Mutating a nanobody against a bat UPAR/Ly6 domain-containing protein

The target is a UPAR/Ly6 domain-containing protein from Vespertilionidae.

Target sequence: ALRCFKCDLLNATGVCEHGEGSCQAMGSQECFLRKVYEDDRFQYGYQGCRDLCISMFILKPNTLVTIECCHDVSFCNRL

Starting nanobody, numbered sequentially rather than by an antibody scheme: EVKLVESGGGLVQPGGSLRLSCAASGSIFIFRIMGWYRQTPGKQRDLVADISRSGNTAYGDSVKGRFTISRDNTKNTVYLQMNSLKPEDTAVYYCYGVISNGREYWGQGTQVTVSS

Backbone model:
Amino acid sequence: ALRCFKCDLLNATGVCEHGEGSCQAMGSQECFLRKVYEDDRFQYGYQGCRDLCISMFILKPNTLVTIECCHDVSFCNRL
Amino acid sequence: EVKLVESGGGLVQPGGSLRLSCAASGSIFIFRIMGWYRQTPGKQRDLVADISRSGNTAYGDSVKGRFTISRDNTKNTVYLQMNSLKPEDTAVYYCYGVISNGREYWGQGTQVTVSS
Repeated sequence: ALRCFKCDLLNATGVCEHGEGSCQAMGSQECFLRKVYEDDRFQYGYQGCRDLCISMFILKPNTLVTIECCHDVSFCNRL
Repeated sequence: EVKLVESGGGLVQPGGSLRLSCAASGSIFIFRIMGWYRQTPGKQRDLVADISRSGNTAYGDSVKGRFTISRDNTKNTVYLQMNSLKPEDTAVYYCYGVISNGREYWGQGTQVTVSS
């Protein structure tokens, strides 16, 4: 079964400050990675298992949010 | 060279207990996740338990309440205390570790047999 990184708060250096662990992608879930950049610098992120995951990005004047979904290998939702 | 070395497997009667250990040798890093999978012939490997560096655990449904995972980061070692063993727990148990970039390391497996 597909296993994913779990992290409730990835800090700007890529270290998980809260909720570090793993999760099993159940059913149609995929490994999920959300990253928030401000002024082209990574600020914080989240890792987990997510239903209805769609890879996308949201671009605002000073902020980029990326959402990456994957299911090819376990722990693919890495930085 | 990083190696995961399992120990503690064997034959036990139903209701008995075993303690598995898995030590990582040759590693200069701490695994983000360490844990155990098991596999019976003809089936996929199933999660038994894993544990993060800070002690957050996850267990497979069939072992909750009977198995306890723990780790010692100073020895780079993970342990699995298996209590109230059932014939259904018979499997090869594999130690694994995963680092932050997603690379997985696996042990060779140790046989656990629970005979009724």

All structures and binding changes here are computed predictions, with no measurement to confirm them.

The first mutant changes the binder's isoleucine 28 to threonine and glutamate 104 to glutamine. Ile28, in CDR1, has no stable contact, while Glu104, in CDR3, rests against target Phe75. Predicted affinity rises, and this becomes the incumbent, the design on which the next mutant is built. Thr28 still has no partner, Gln104 only grazes target Ser74 and Phe75, and binder Leu47 now meets target Arg3. Removing a charge beside an aromatic ring may help, but neither mutation can be credited alone.

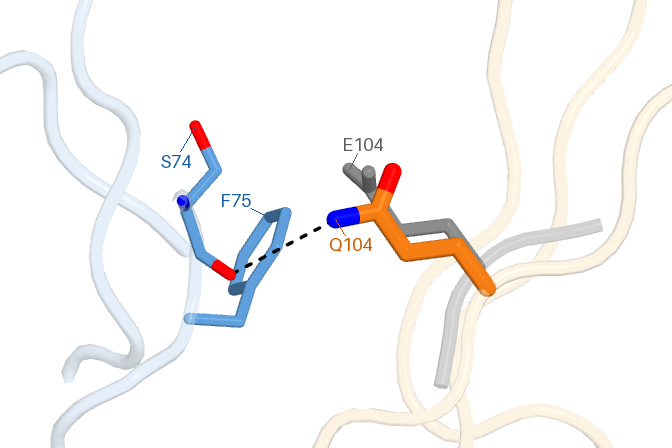
Glutamate 104 to glutamine, with the old side chain gray, the new one orange, and target Ser74 and Phe75 blue. The close-ups each come from a single predicted structure, whose polar contacts are dashed; only those that persist from model to model count as bonds in the text.

Alanine 58 to valine enlarges a CDR2 residue that brushes target Arg3 and Ser22. Predicted binding is essentially unchanged, so the incumbent stays. Valine makes the same faint contacts, and binder Leu47 no longer rests on target Arg3.

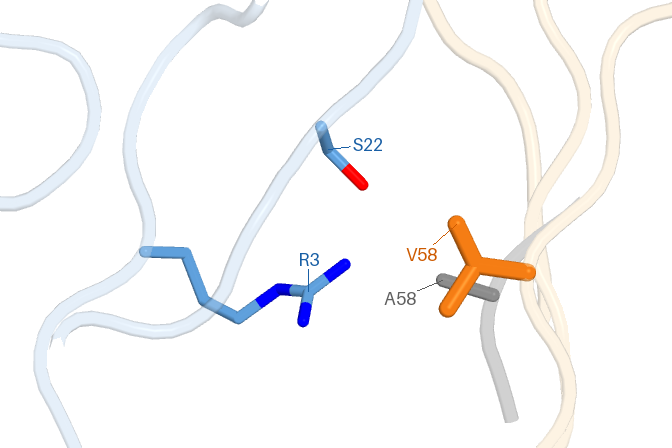
Alanine 58 to valine, with target Arg3 and Ser22.

Serine 52 to alanine removes a hydroxyl from a CDR2 residue that lies against target Glu20 and hydrogen-bonds to its backbone. The mutant ranks about the same and is not kept. Ala52 retains the packing without the bond, while the backbone of binder Asn101 gains a hydrogen bond to target Arg78. The hydroxyl appears dispensable.

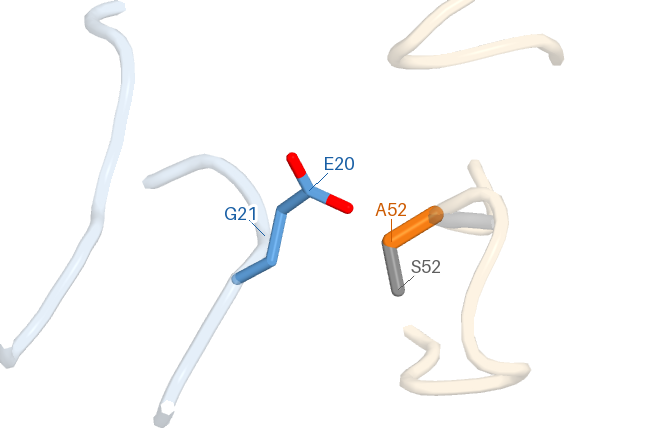
Serine 52 to alanine, with target Glu20 and Gly21.

The next mutant combines serine 52 to alanine, arginine 53 to histidine, isoleucine 99 to leucine and asparagine 101 to serine. Ser52 hydrogen-bonds to target Glu20 and Arg53 forms a salt bridge with it; in CDR3, Ile99 and Asn101 skim target Phe5 and Arg78, respectively. Predicted binding is improved, and all four are carried forward. Ala52 keeps its packing, His53 only grazes Glu20, and the CDR3 contacts stay faint. However, binder Ser54 now lies against Glu20, bonding through both backbone and side chain. This may repay the lost salt bridge, though no single mutation is isolated as the cause.

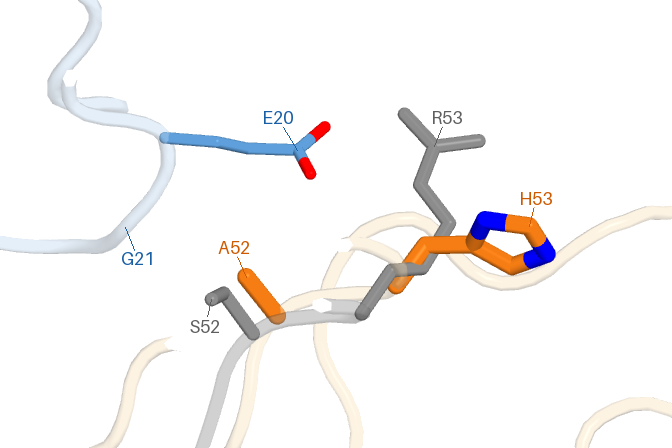
Serine 52 to alanine and arginine 53 to histidine, with target Glu20 and Gly21.

Arginine 32 to glutamate reverses a charge in CDR1. On the target, the arginine lies against Phe5 and Glu20, forms a salt bridge with Glu20, and hydrogen-bonds to Gln47 and the Lys6 backbone. Predicted affinity falls sharply. Glu32 still meets Phe5 but loses the polar bonds and places a negative charge near Glu20, which probably repels it.

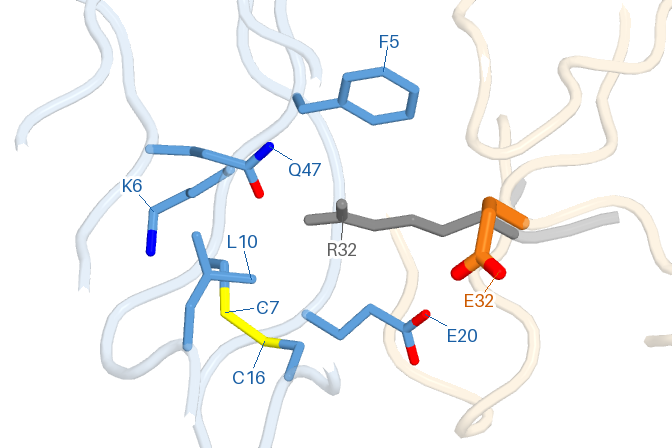
Arginine 32 to glutamate, with target residues including Phe5, Lys6, Glu20 and Gln47.

Asparagine 56 to tyrosine replaces a CDR2 residue that hydrogen-bonds to the backbone of target Glu20. This mutant is predicted to bind more weakly. The ring leans on Glu20 without that bond, suggesting that packing is a poor substitute for it.

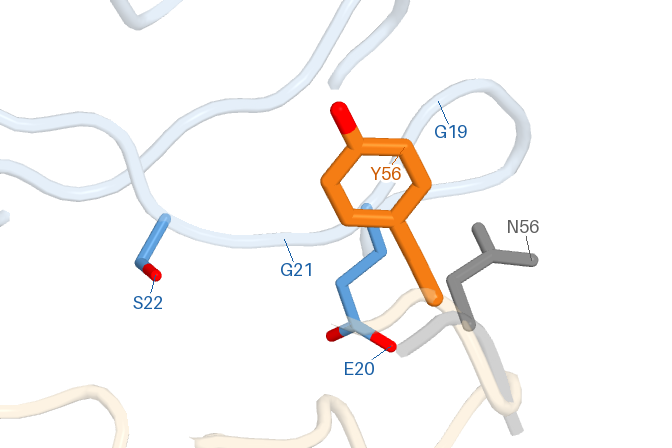
Asparagine 56 to tyrosine, with target Gly19 through Ser22.

Four mutations now arrive together: arginine 32 to aspartate, aspartate 50 to tyrosine, tyrosine 96 to histidine and glutamine 104 to valine. Arg32 holds its network around target Glu20, and Asp50, in CDR2, makes a salt bridge with target Arg3 and a hydrogen bond to target Ser22. Tyr96 has no stable contact, and Gln104 bonds to the backbone of target Ser74. The mutant ranks far worse and cannot be placed reliably on the target. Removing the charge partners of both Glu20 and Arg3 is a plausible cause, but the effects cannot be separated.

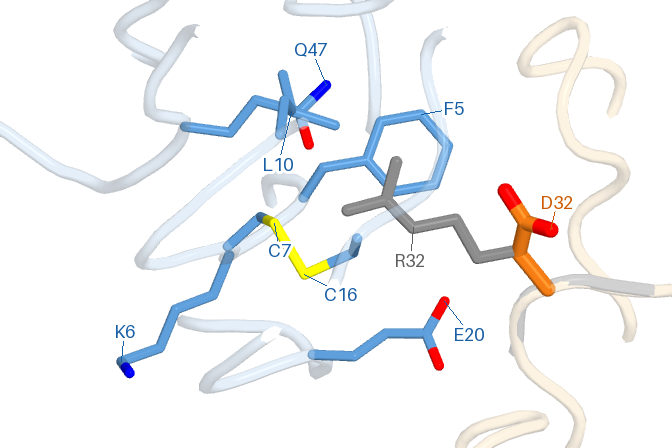
Arginine 32 to aspartate, overlaid on the incumbent's pose, with target residues including Phe5, Glu20 and Gln47.

Isoleucine 33 to tryptophan is paired with glycine 102 to glutamate. Ile33, in CDR1, sits against target Gly21, while Gly102, in CDR3, skims target Phe5, Phe75 and Arg78. Predicted binding is greatly reduced, and no dependable binding arrangement emerges. Either larger side chain might crowd the interface.

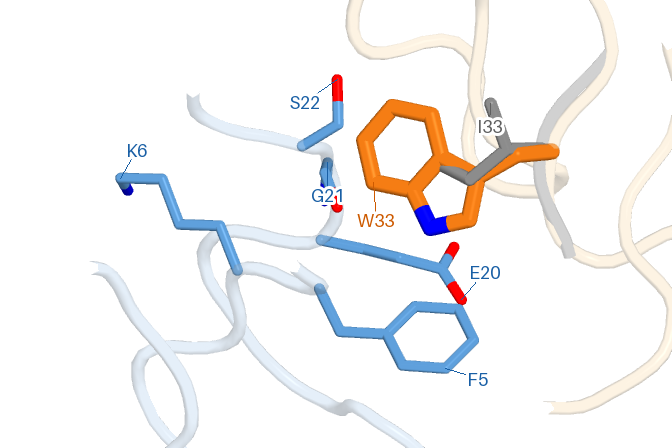
Isoleucine 33 to tryptophan, overlaid on the incumbent's pose, with target residues including Phe5, Glu20 and Gly21.

Tyrosine 96 to asparagine shrinks a residue at the base of CDR3 that has no lasting contact with the target. Predicted affinity increases, and the mutation joins the incumbent. Asn96 has no lasting contact either, so the contacts do not explain the gain.

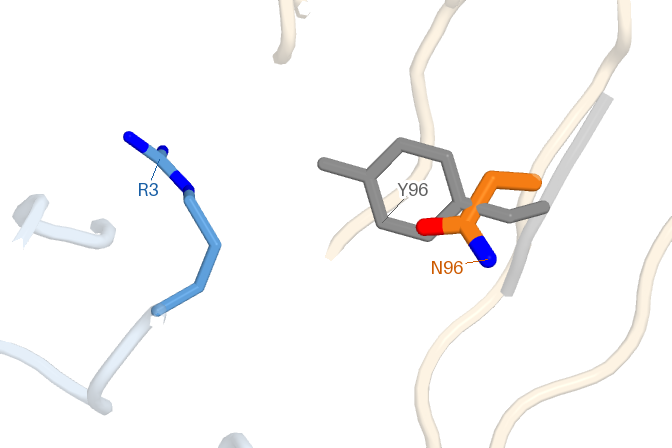
Tyrosine 96 to asparagine, with target Arg3.

Arginine 32 to tyrosine puts an aromatic ring in place of the side chain that engages target Phe5, Lys6, Glu20 and Gln47. Predicted affinity decreases steeply. Tyr32 merely brushes Glu20. Binder Tyr37 and Asn96 gain hydrogen bonds to target Arg3, but these apparently cannot replace arginine's network.

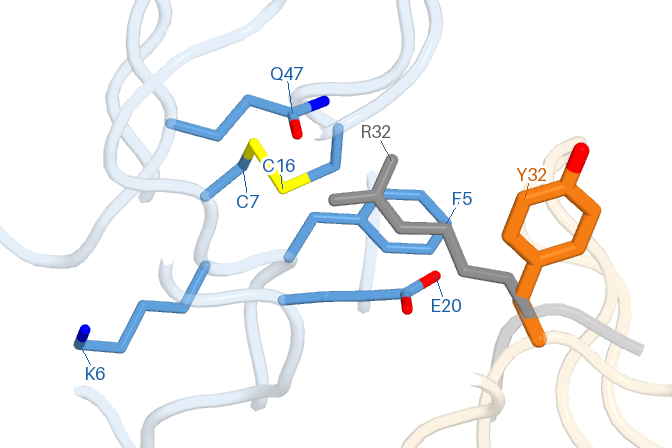
Arginine 32 to tyrosine, with target residues including Phe5, Lys6, Glu20 and Gln47.

Arginine 32 to alanine cuts that same well-connected side chain back to a methyl group. The mutant ranks worse. Ala32 hardly reaches target Phe5 and Glu20, though binder Ile33 gains packing against target Ser22. The penalty is milder than with glutamate or tyrosine, perhaps because alanine loses the bonds without adding an unsuitable charge or shape.

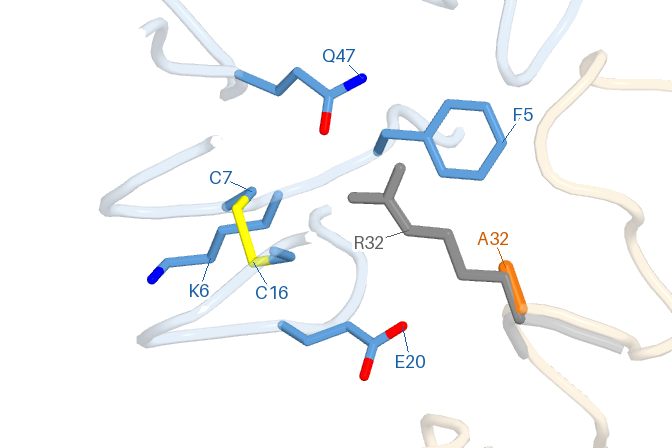
Arginine 32 to alanine, with target residues including Phe5, Lys6, Glu20 and Gln47.

Alanine 52 to leucine adds bulk where the binder rests against target Glu20. The mutant is predicted to bind far more weakly, and its placement becomes uncertain. Since serine and alanine are both tolerated, the likely problem is lack of room.

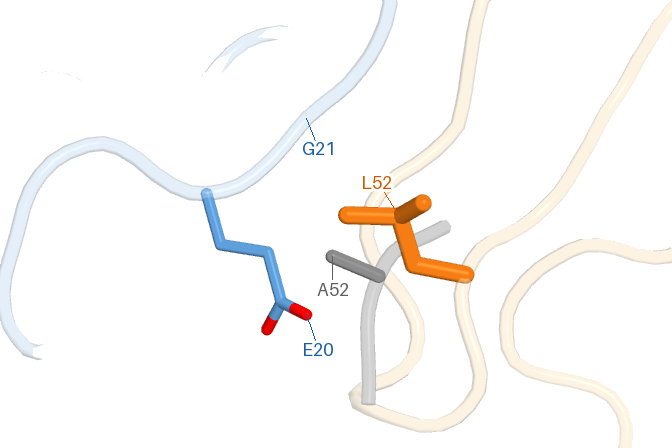
Alanine 52 to leucine, with target Glu20 and Gly21.

Asparagine 56 to lysine puts a positive charge at the position that bonds to the backbone of target Glu20. Predicted affinity falls. Lys56 only grazes Glu20, and binder Ser54 loses its packing and side-chain bond there. A well-placed short polar group seems to matter more here than an opposite charge on a long, flexible chain.

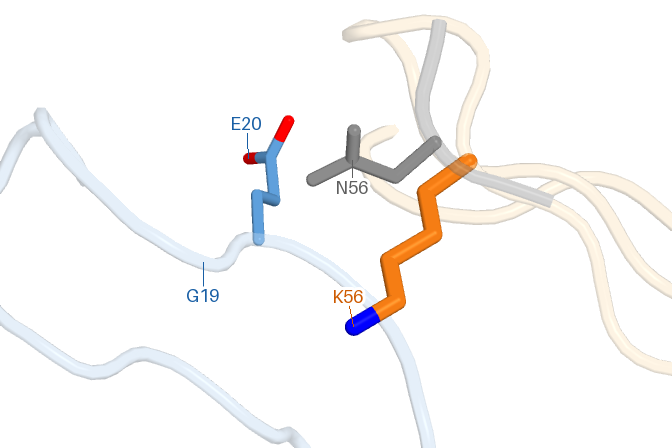
Asparagine 56 to lysine, with target Gly19 and Glu20.

Alanine 52 to arginine swaps the methyl group lying against target Glu20 for a long, positive side chain. Predicted binding is greatly reduced, with no trustworthy model of the complex. As with leucine, size is the probable obstacle, whatever attraction the charge offers.

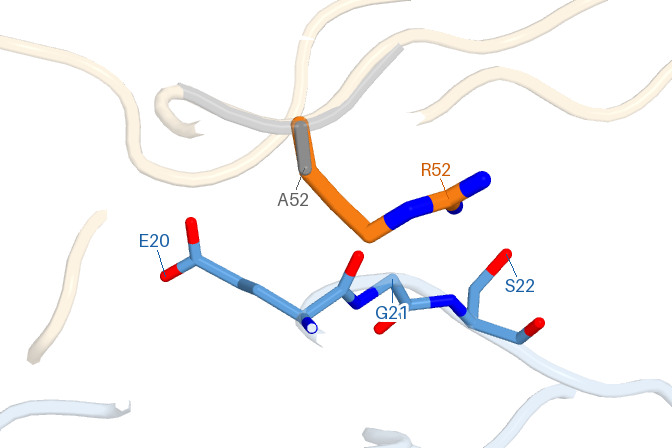
Alanine 52 to arginine, overlaid on the incumbent's pose, with target Glu20, Gly21 and Ser22.

Serine 100 to tyrosine enlarges a CDR3 residue in light contact with target Phe5 and Arg78. Predicted affinity decreases. The ring only skims these and target Glu20. Binder Tyr37 gains a hydrogen bond to target Arg3, but binder Arg32 loses its bond to the target's Lys6 backbone, so the ring may be disturbing a more valuable residue.

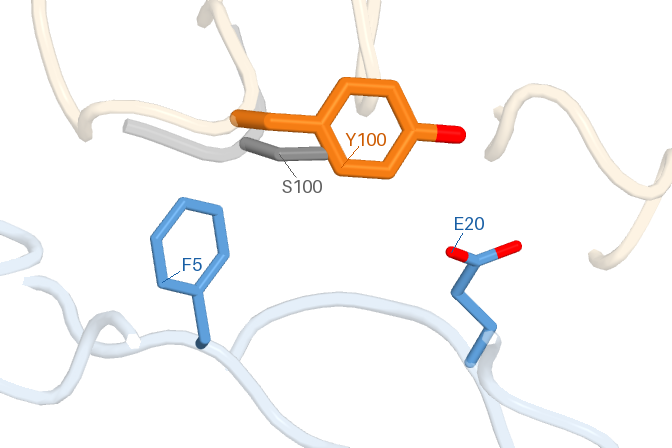
Serine 100 to tyrosine, with target Phe5 and Glu20.

Another mutant combines alanine 52 to arginine, serine 54 to tyrosine, asparagine 56 to histidine and glycine 102 to valine. The three CDR2 residues surround target Glu20, while Gly102 brushes target Phe5, Ser74 and Phe75. It ranks far worse and has no reliable placement. Crowding around Glu20 is likely, but Arg52 alone already incurs a large penalty, so little can be learned about the others.

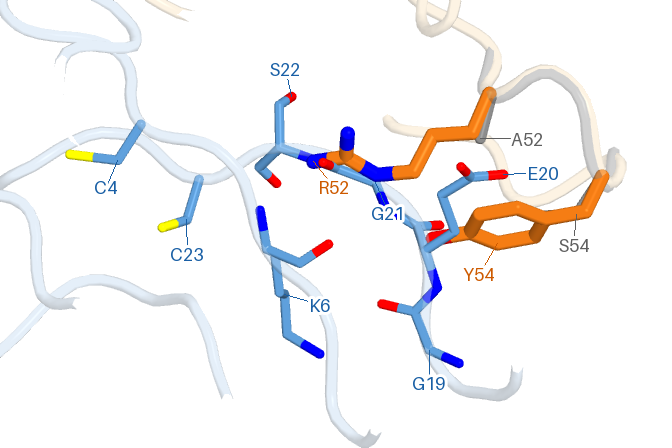
Serine 54 to tyrosine and alanine 52 to arginine, overlaid on the incumbent's pose, with target residues including Gly19 through Ser22.

Serine 54 to arginine comes with valine 98 to threonine. Ser54 hydrogen-bonds to target Glu20, and Val98, in CDR3, nestles against target Phe5 and Phe75. The mutant is predicted to bind more weakly. Arg54 only brushes target Cys16 and Glu20, Thr98 keeps the aromatic contacts, and binder Leu47 meets target Arg3. The cost could come from the lost serine bonds, from a hydroxyl in a hydrophobic patch, or from both.

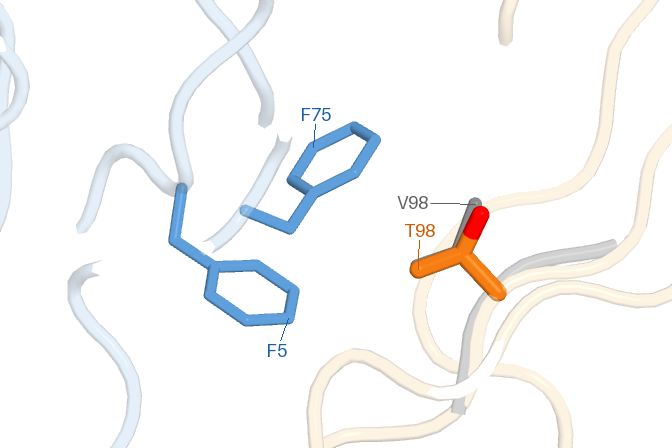
Valine 98 to threonine, with target Phe5 and Phe75.

Alanine 58 to valine returns, now in an incumbent where Ala58 has no stable target contact. Predicted affinity rises, and the mutation is kept. Val58 lightly touches target Arg3 and Ser22, which is thin evidence for a cause. The same mutation was neutral earlier, so its value may depend on the changes adopted in between.

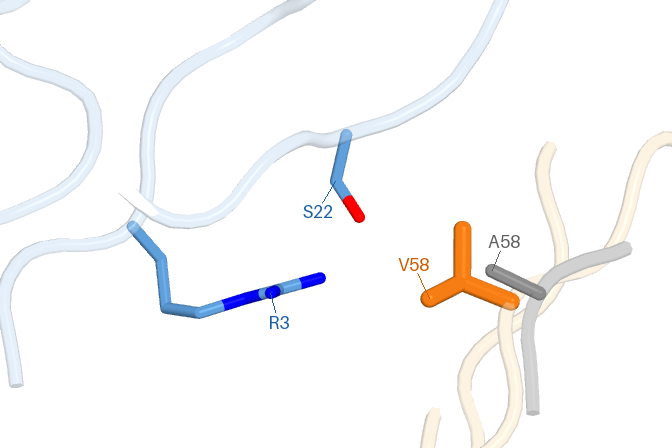
Alanine 58 to valine, with target Arg3 and Ser22.

Arginine 32 to isoleucine is combined with asparagine 56 to threonine. Arg32 engages target Phe5, Lys6, Glu20 and Gln47, and Asn56 bonds to the Glu20 backbone. Predicted affinity falls sharply. Thr56 preserves its bond, and Ile32 still lies against Phe5 and Glu20, but arginine's polar bonds vanish and binder Ile33 loses its packing against Phe5. The earlier single mutants make position 32 the likelier cause, although threonine may contribute.

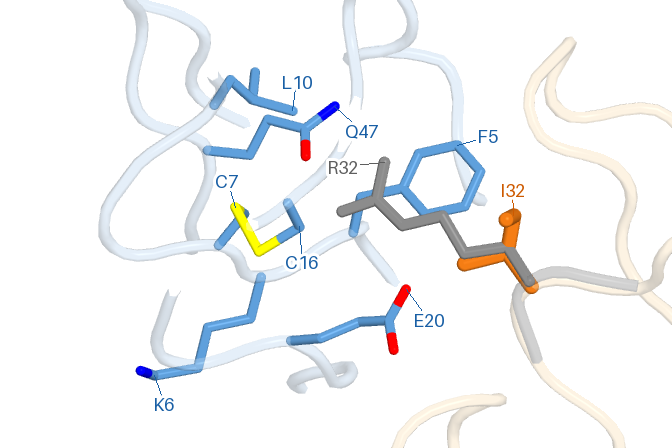
Arginine 32 to isoleucine, with target residues including Phe5, Lys6, Glu20 and Gln47.

The best design overall is therefore the incumbent that gained Val58, which also carries Thr28, Ala52, His53, Asn96, Leu99, Ser101 and Gln104. It ranks far better than the starting nanobody, and its interface is predicted with confidence.

Final sequence: EVKLVESGGGLVQPGGSLRLSCAASGSTFIFRIMGWYRQTPGKQRDLVADIAHSGNTVYGDSVKGRFTISRDNTKNTVYLQMNSLKPEDTAVYYCNGVLSSGRQYWGQGTQVTVSS

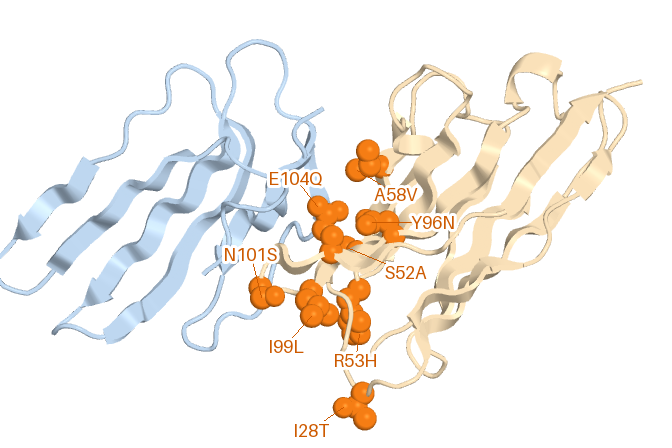
The whole final complex, with the target pale blue, the binder pale orange, and side chains that differ from the start as orange spheres.

The predictions favor a binder organized around target Glu20. Binder Arg32 supplies its charge partner while also reaching target Phe5, Gln47 and the Lys6 backbone, and every mutant lacking this arginine ranks worse. In CDR2, they favor small side chains around Glu20: Ala52 for close packing, and Ser54 and Asn56 for hydrogen bonds.

Around that center, binder Asp50 pairs with target Arg3 and Ser22, binder Ile33 covers target Phe5 and Gly21, and binder Val98 offers a hydrophobic surface to target Phe5 and Phe75, with the binder's neutral Gln104 also against Phe75. These positions were mutated only in combination, so their preferences are less certain. Binder Asn96 and Val58 are also favored, despite little or no direct contact.

The predictions argue against a negative charge at binder position 32, bulk at 52, tyrosine or lysine at 56, and tyrosine at 100. They also give no support to adding positive residues in CDR2 simply because target Glu20 is near: in that loop, they favor close fit and well-placed hydrogen bonds.